Interviewer: The target is a carboxymuconolactone decarboxylase-like domain-containing protein from Mycobacteriales.

Target sequence: MPAQRVRIDKTTPQVYRKLIAVSAEVAAAAEAIGLSRSLVELVNLRCSQLNGCAYCMDLHAQLGRSAGLSTQQIDVIAGWRDAPDLFDDVEQAALEIAELVTELPAHDAADLAYDRATDILDTEQTSVLIWAAVTINAFNRMSIVSGYRPRPGRSPRKAAAPFAKDANG

Starting minibinder: DDENAVDKQILKEALVELKAAKKAYKAAVKSGKESKKKVRKLRFNVLAAKYAVLFLIVRLKVYDDTDGDKFLPALN

Structure prediction before any mutation:
Amino acid sequence: MPAQRVRIDKTTPQVYRKLIAVSAEVAAAAEAIGLSRSLVELVNLRCSQLNGCAYCMDLHAQLGRSAGLSTQQIDVIAGWRDAPDLFDDVEQAALEIAELVTELPAHDAADLAYDRATDILDTEQTSVLIWAAVTINAFNRMSIVSGYRPRPGRSPRKAAAPFAKDANG
Amino acid sequence: DDENAVDKQILKEALVELKAAKKAYKAAVKSGKESKKKVRKLRFNVLAAKYAVLFLIVRLKVYDDTDGDKFLPALN
């Protein structure tokens, strides 16, 4: 028999419903303190990359563009430390939070990452962004273990460009 | 047997909750008799209900190719 995944959101919908409510509460809290949707989507996208959640990466790349992230920011987000001109101080602090919460590095590195982020973020911003990272990590795990995958063809491929043209051209 | 039945049912319930939250907030504002703290809480409840609806609309659009856009007017 081929392996099939239990879709835990469909099988235990009352738990899934509460996780949605947590996510909605975090989004409302972010709006209430003036955090942009694009900033929260940076966190969602970076966490999803770190966890290898292709379904969540597909979703949050779309939401990120809709929220105002540039295509360039999304293309290079994994290298954000090497792209300081593409991410402002608040965005860099949010990305520090995303990596801190998702990777849970050793105490020395965790303390340094936390301090770099909180040098920029106030208490409410720090709390909301940590909650955003915690929440997307839960959805990443739910999606991966349940076997959710990006739907092929939602953004159709363009015809491949030739690597080199005929020399007589 | 609709594999999106769970998400659609939760969305239906979230839309009812959004409508109720908007009604409570508008009534409190119109009356002028509720405390500032209470009005802020009611407004926050509207925001949270909107984001629950948006989450489900987006999920239905992405993984099921269902046109969640048909539910967007309810957010207004």

Designer: Every structure and binding outcome we discuss is computed rather than measured.

Interviewer: If we swap Y to V at binder position 51, does it hold the target any differently?

Designer: Yes, it is predicted to lose hold. Y51 lies against target A24, A27, A28 and E31 and hydrogen-bonds to E31. Valine reaches only A24 and A27, so it probably covers too little of this alanine-rich surface.

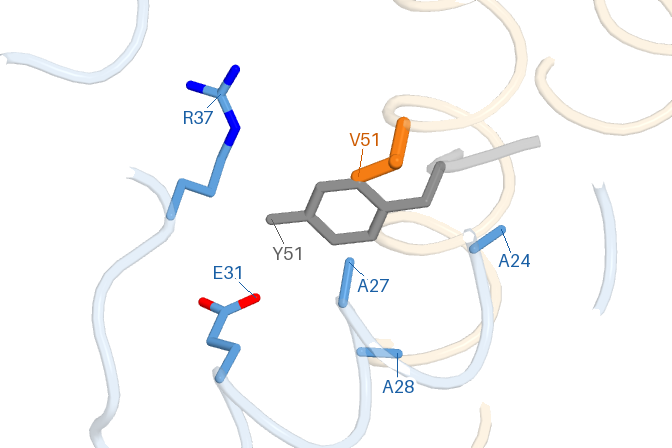
Y to V at position 51, with the old side chain gray, the new one orange, and target A24, A27, A28 and E31 blue. These views use one predicted model apiece and draw its polar contacts as dashes; the text counts only contacts that most of the models share.

Interviewer: Would L to F at position 56 make the binder better?

Designer: Probably not; it looks worse. The ring keeps leucine's contact with target I20 and adds Y16, but binder F55 loses target F139 and binder Y51 changes contacts. The extra bulk may disturb its neighbours.

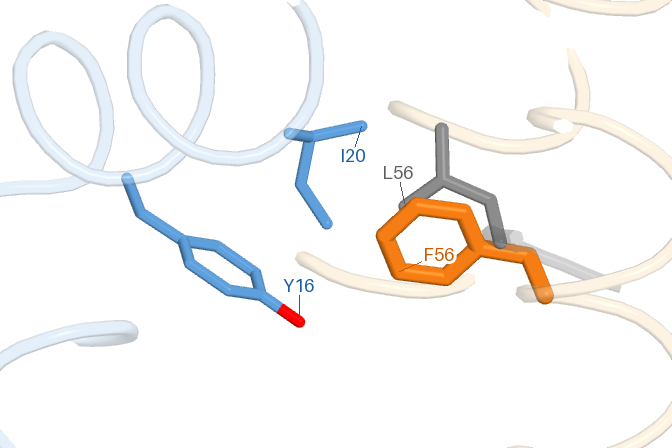
L to F at position 56, beside target Y16 and I20.

Interviewer: How would A to L at position 48 change the interaction?

Designer: It likely wouldn't change it. Alanine grazes target A24, E25 and A28, while leucine rests against the last two, with no predicted benefit.

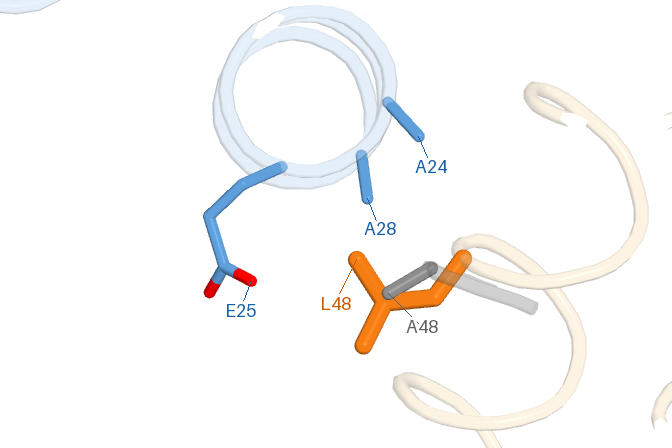
A to L at position 48, with target A24, E25 and A28.

Interviewer: With L to A at position 47, does the binder hold on differently?

Designer: Yes, it is predicted to hold on better, and this variant becomes the template for further substitutions. Alanine keeps the contact with target A28 and drops E31, while binder R59 gains a hydrogen bond to target Y55. Leucine may have crowded the charged glutamate.

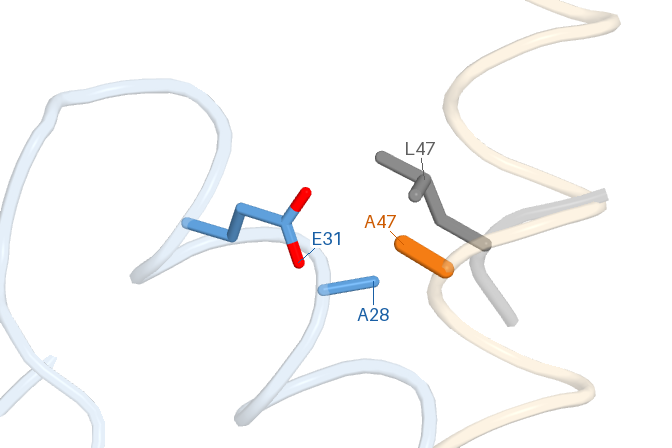
L to A at position 47, beside target A28 and E31.

Interviewer: Would D to L at position 69 improve it?

Designer: Probably not; it looks unchanged, so the template stays. Neither side chain makes a lasting contact with the target.

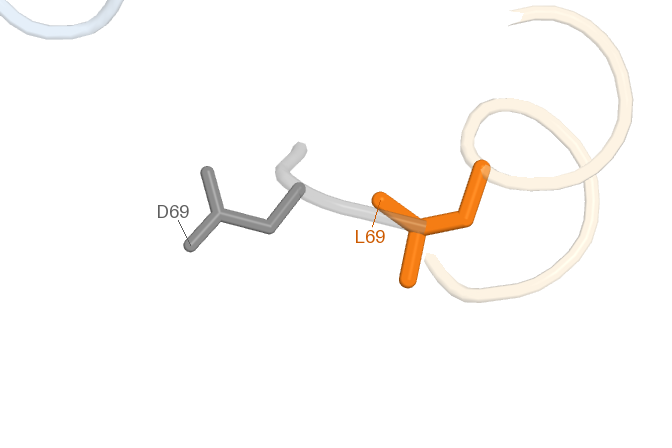
D to L at position 69, with the old binder overlaid on the new pose and no target residue close enough to draw.

Interviewer: How would R to L at position 59 affect the interaction?

Designer: It is expected to weaken it. Arginine forms a salt bridge with target D9 and hydrogen bonds with Y16, Y55 and Y148. Leucine's side chain can do neither, and binder V6 and D7 also lose target Y16.

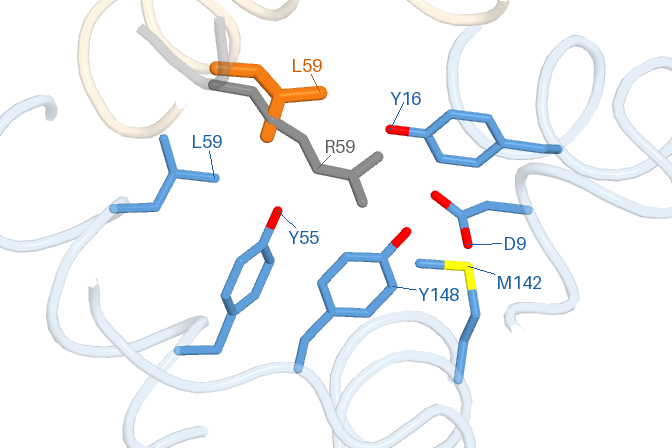
R to L at position 59, among target D9, Y16, Y55 and Y148.

Interviewer: Does L to M at position 56 alter the hold?

Designer: Not really; the prediction is much as before. Leucine sits against target I20, whereas methionine only brushes I20 and Y16. Binder V6 and D7 lose target Y16 here too, so that loss alone seems tolerable.

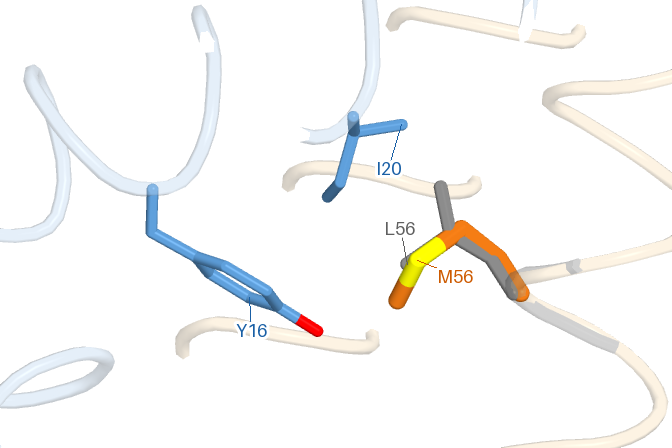
L to M at position 56, near target Y16 and I20.

Interviewer: Would F to V at position 55 make a better binder?

Designer: Probably not; it looks worse. Phenylalanine nestles against target I20 and F139, while valine merely skims target L59 and L63. This hydrophobic patch appears to need the ring's reach.

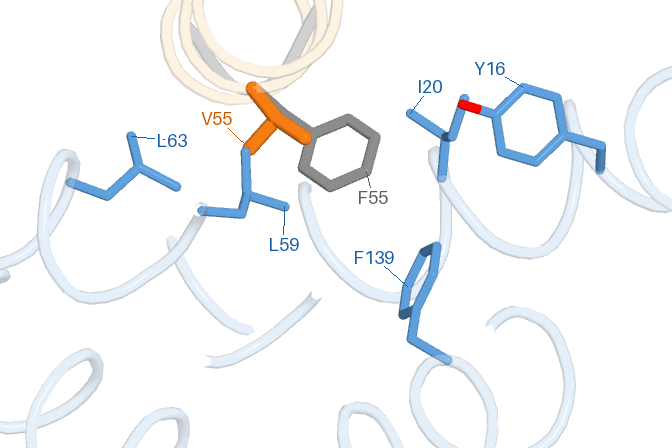
F to V at position 55, with target I20, L59, L63 and F139.

Interviewer: What would E to N at position 3 do to the interaction?

Designer: Likely very little. The salt bridge to target R7 and the backbone hydrogen bond to K10 both go, suggesting that these loop contacts are dispensable.

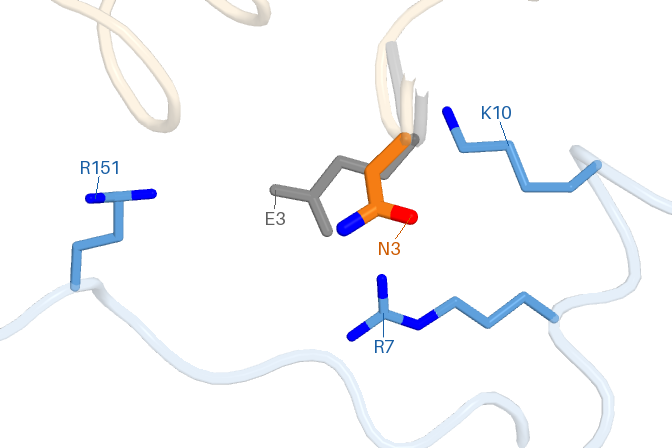
E to N at position 3, near target R7, K10 and R151.

Interviewer: If we swap R to E at position 59, does the hold change?

Designer: Yes, the modelled hold weakens. Of arginine's contacts, glutamate keeps only the hydrogen bond to target Y55. It also brings a negative charge toward target D9, which probably repels it.

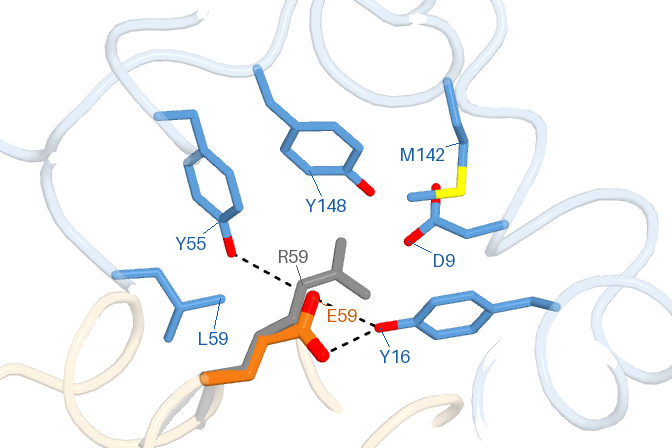
R to E at position 59, among target D9, Y16, Y55 and Y148.

Interviewer: Would D to Y at position 65 improve the binder?

Designer: Probably not; it looks the same. D65 pairs with target R151 in the starting design, but has no stable partner in the current template, and tyrosine finds none either.

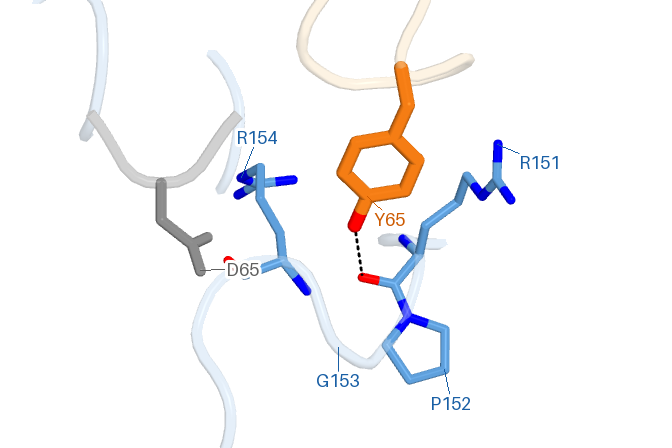
D to Y at position 65, near target R151 and R154, with the old binder overlaid on the new pose.

Interviewer: How would R to K at position 59 change the interaction?

Designer: It likely wouldn't. Lysine preserves the salt bridge to target D9 and the hydrogen bond to Y16, though not those to Y55 and Y148. A positive charge on a long side chain seems sufficient. The template keeps arginine.

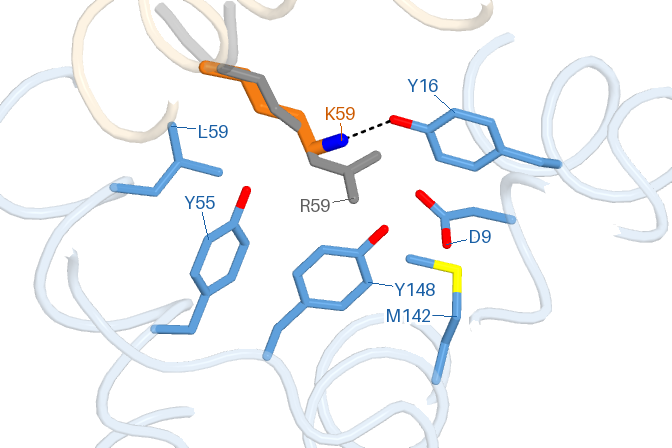
R to K at position 59, among target D9, Y16, Y55 and Y148.

Interviewer: With Q to E at position 9, does the binder hold on differently?

Designer: Not really, by the prediction. Glutamate turns a glancing contact with target R17 into a salt bridge. Binder E13 already pairs with that arginine, so a second partner may add little.

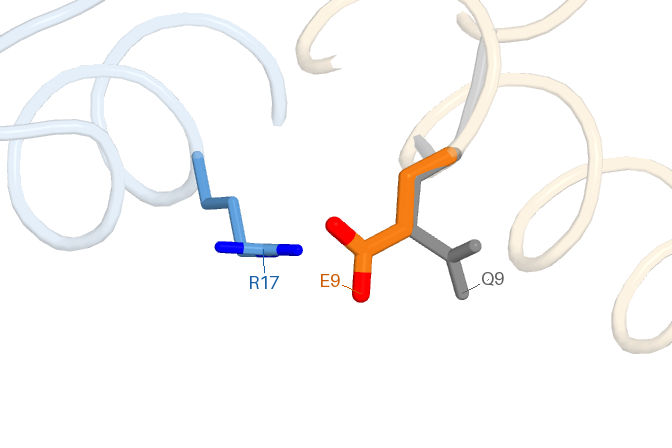
Q to E at position 9, beside target R17.

Interviewer: Would R to H at position 59 make it better?

Designer: Probably not; it looks worse. Histidine touches and hydrogen-bonds to target Y55 but loses D9, Y16 and Y148. Shorter and mostly neutral, it apparently lacks what arginine and lysine share.

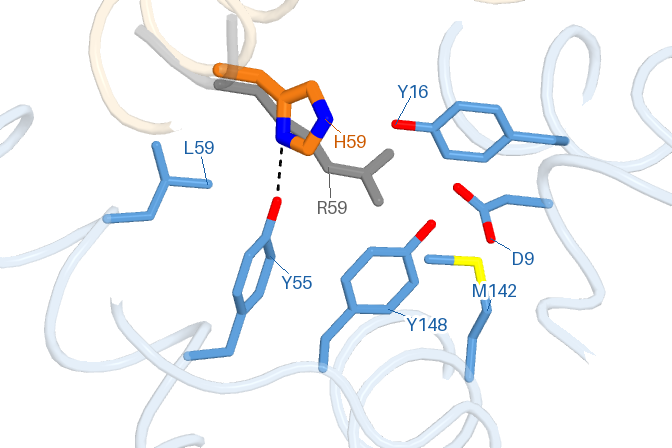
R to H at position 59, among target D9, Y16, Y55 and Y148.

Interviewer: How would D to G at position 64 affect the interaction?

Designer: It is predicted to strengthen it, and this variant becomes the template. Aspartate has no lasting contact and glycine only grazes target R151, but binder Y63 gains a backbone hydrogen bond to R151. Binder Y51 also trades target A28, E31 and R37 for S23. Both shifts occur in variants that show no gain, so the contacts don't explain the result. Glycine may let the loop bend more easily.

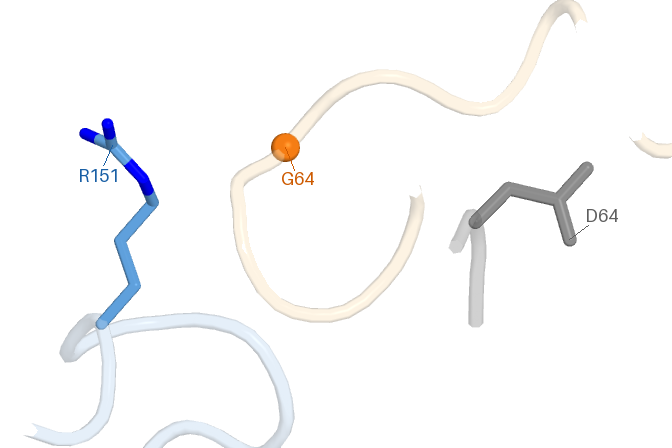
D to G at position 64, near target R151, with the old binder overlaid on the new pose.

Interviewer: If we swap A back to L at position 47, does the hold change?

Designer: Yes, it is predicted to loosen, so alanine stays. Leucine again touches target E31 as well as A28, and binder Y51 regains its hydrogen bond to E31, while contacts with target S23, A24 and Q62 are lost elsewhere. Both directions of this substitution suggest that the smaller residue fits better.

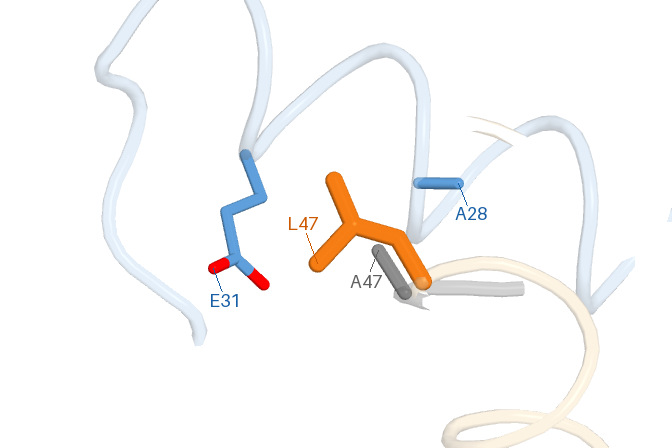
A to L at position 47, beside target A28 and E31.

Interviewer: Would K to R at position 61 improve the binder?

Designer: Probably not; it looks unchanged. Lysine skims target Q62 and R154, and arginine hydrogen-bonds to Q62, perhaps just replacing a bond to water.

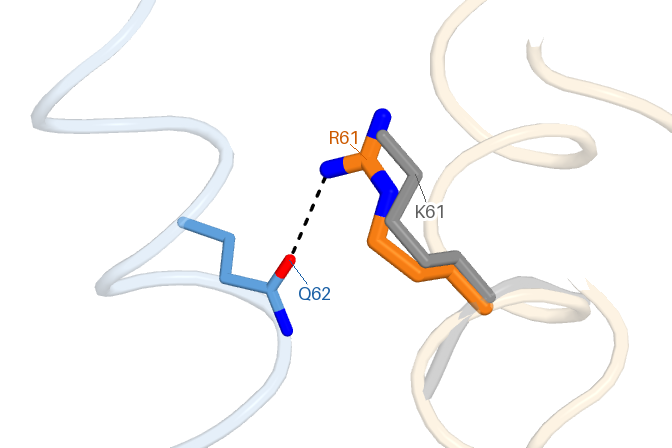
K to R at position 61, beside target Q62.

Interviewer: How would Y to N at position 63 change the interaction?

Designer: It is expected to strengthen it, and the substitution joins the template. Tyrosine contacts target R7, Y55, Y148 and R151, whereas asparagine simply hydrogen-bonds to Y55. Binder R59 also loses its bond to target Y148. A compact polar group may fit with less strain, though the contacts alone don't account for the gain.

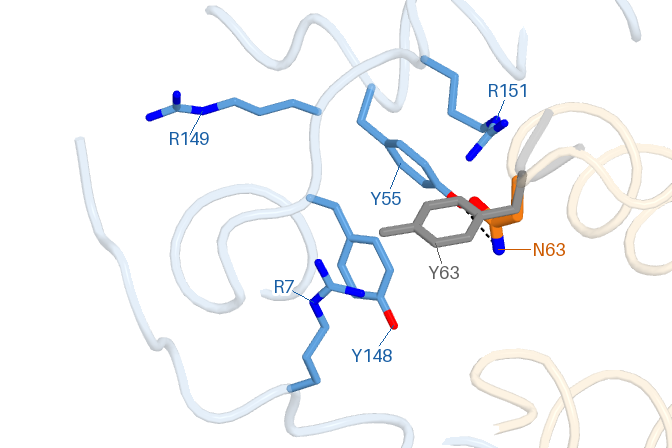
Y to N at position 63, among target R7, Y55, Y148 and R151.

Interviewer: Which design comes out best overall?

Designer: The one combining L to A at position 47, D to G at position 64 and Y to N at position 63. It is predicted to be far better than the start, with a confidently modelled interface.

Final sequence: DDENAVDKQILKEALVELKAAKKAYKAAVKSGKESKKKVRKLRFNVAAAKYAVLFLIVRLKVNGDTDGDKFLPALN

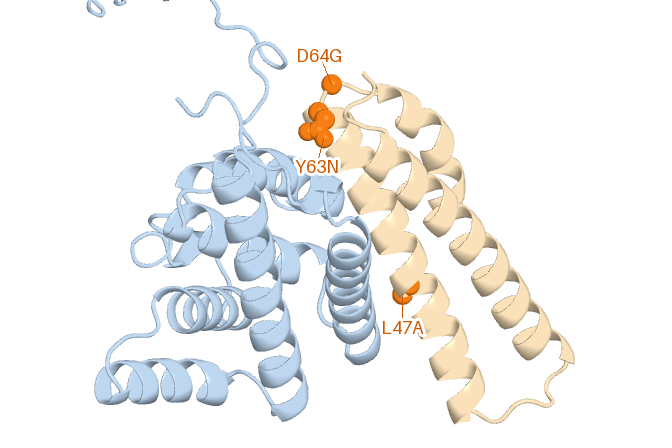
The whole final complex, with the target pale blue, the binder pale orange and the side chains that differ from the start as orange spheres.

Interviewer: What does this target want from a binder?

Designer: The predictions favor a second helix with large aromatic side chains at two places: Y51 over target A24 and A27, and F55 against target I20, L59 and F139. They also favor arginine or lysine at binder position 59, reaching target D9 and Y16. On the first helix, binder V6, D7, I10 and E13 meet the area around target Y16 and R17, though no variant tests them directly.

Around that core, the predictions prefer smaller residues: alanine at 47, asparagine at 63 and glycine at 64. They argue against valine at 51 or 55, phenylalanine at 56, leucine at 47, and losing the positive charge at 59. Extra polar contacts from positions 9 and 61 bring no predicted gain.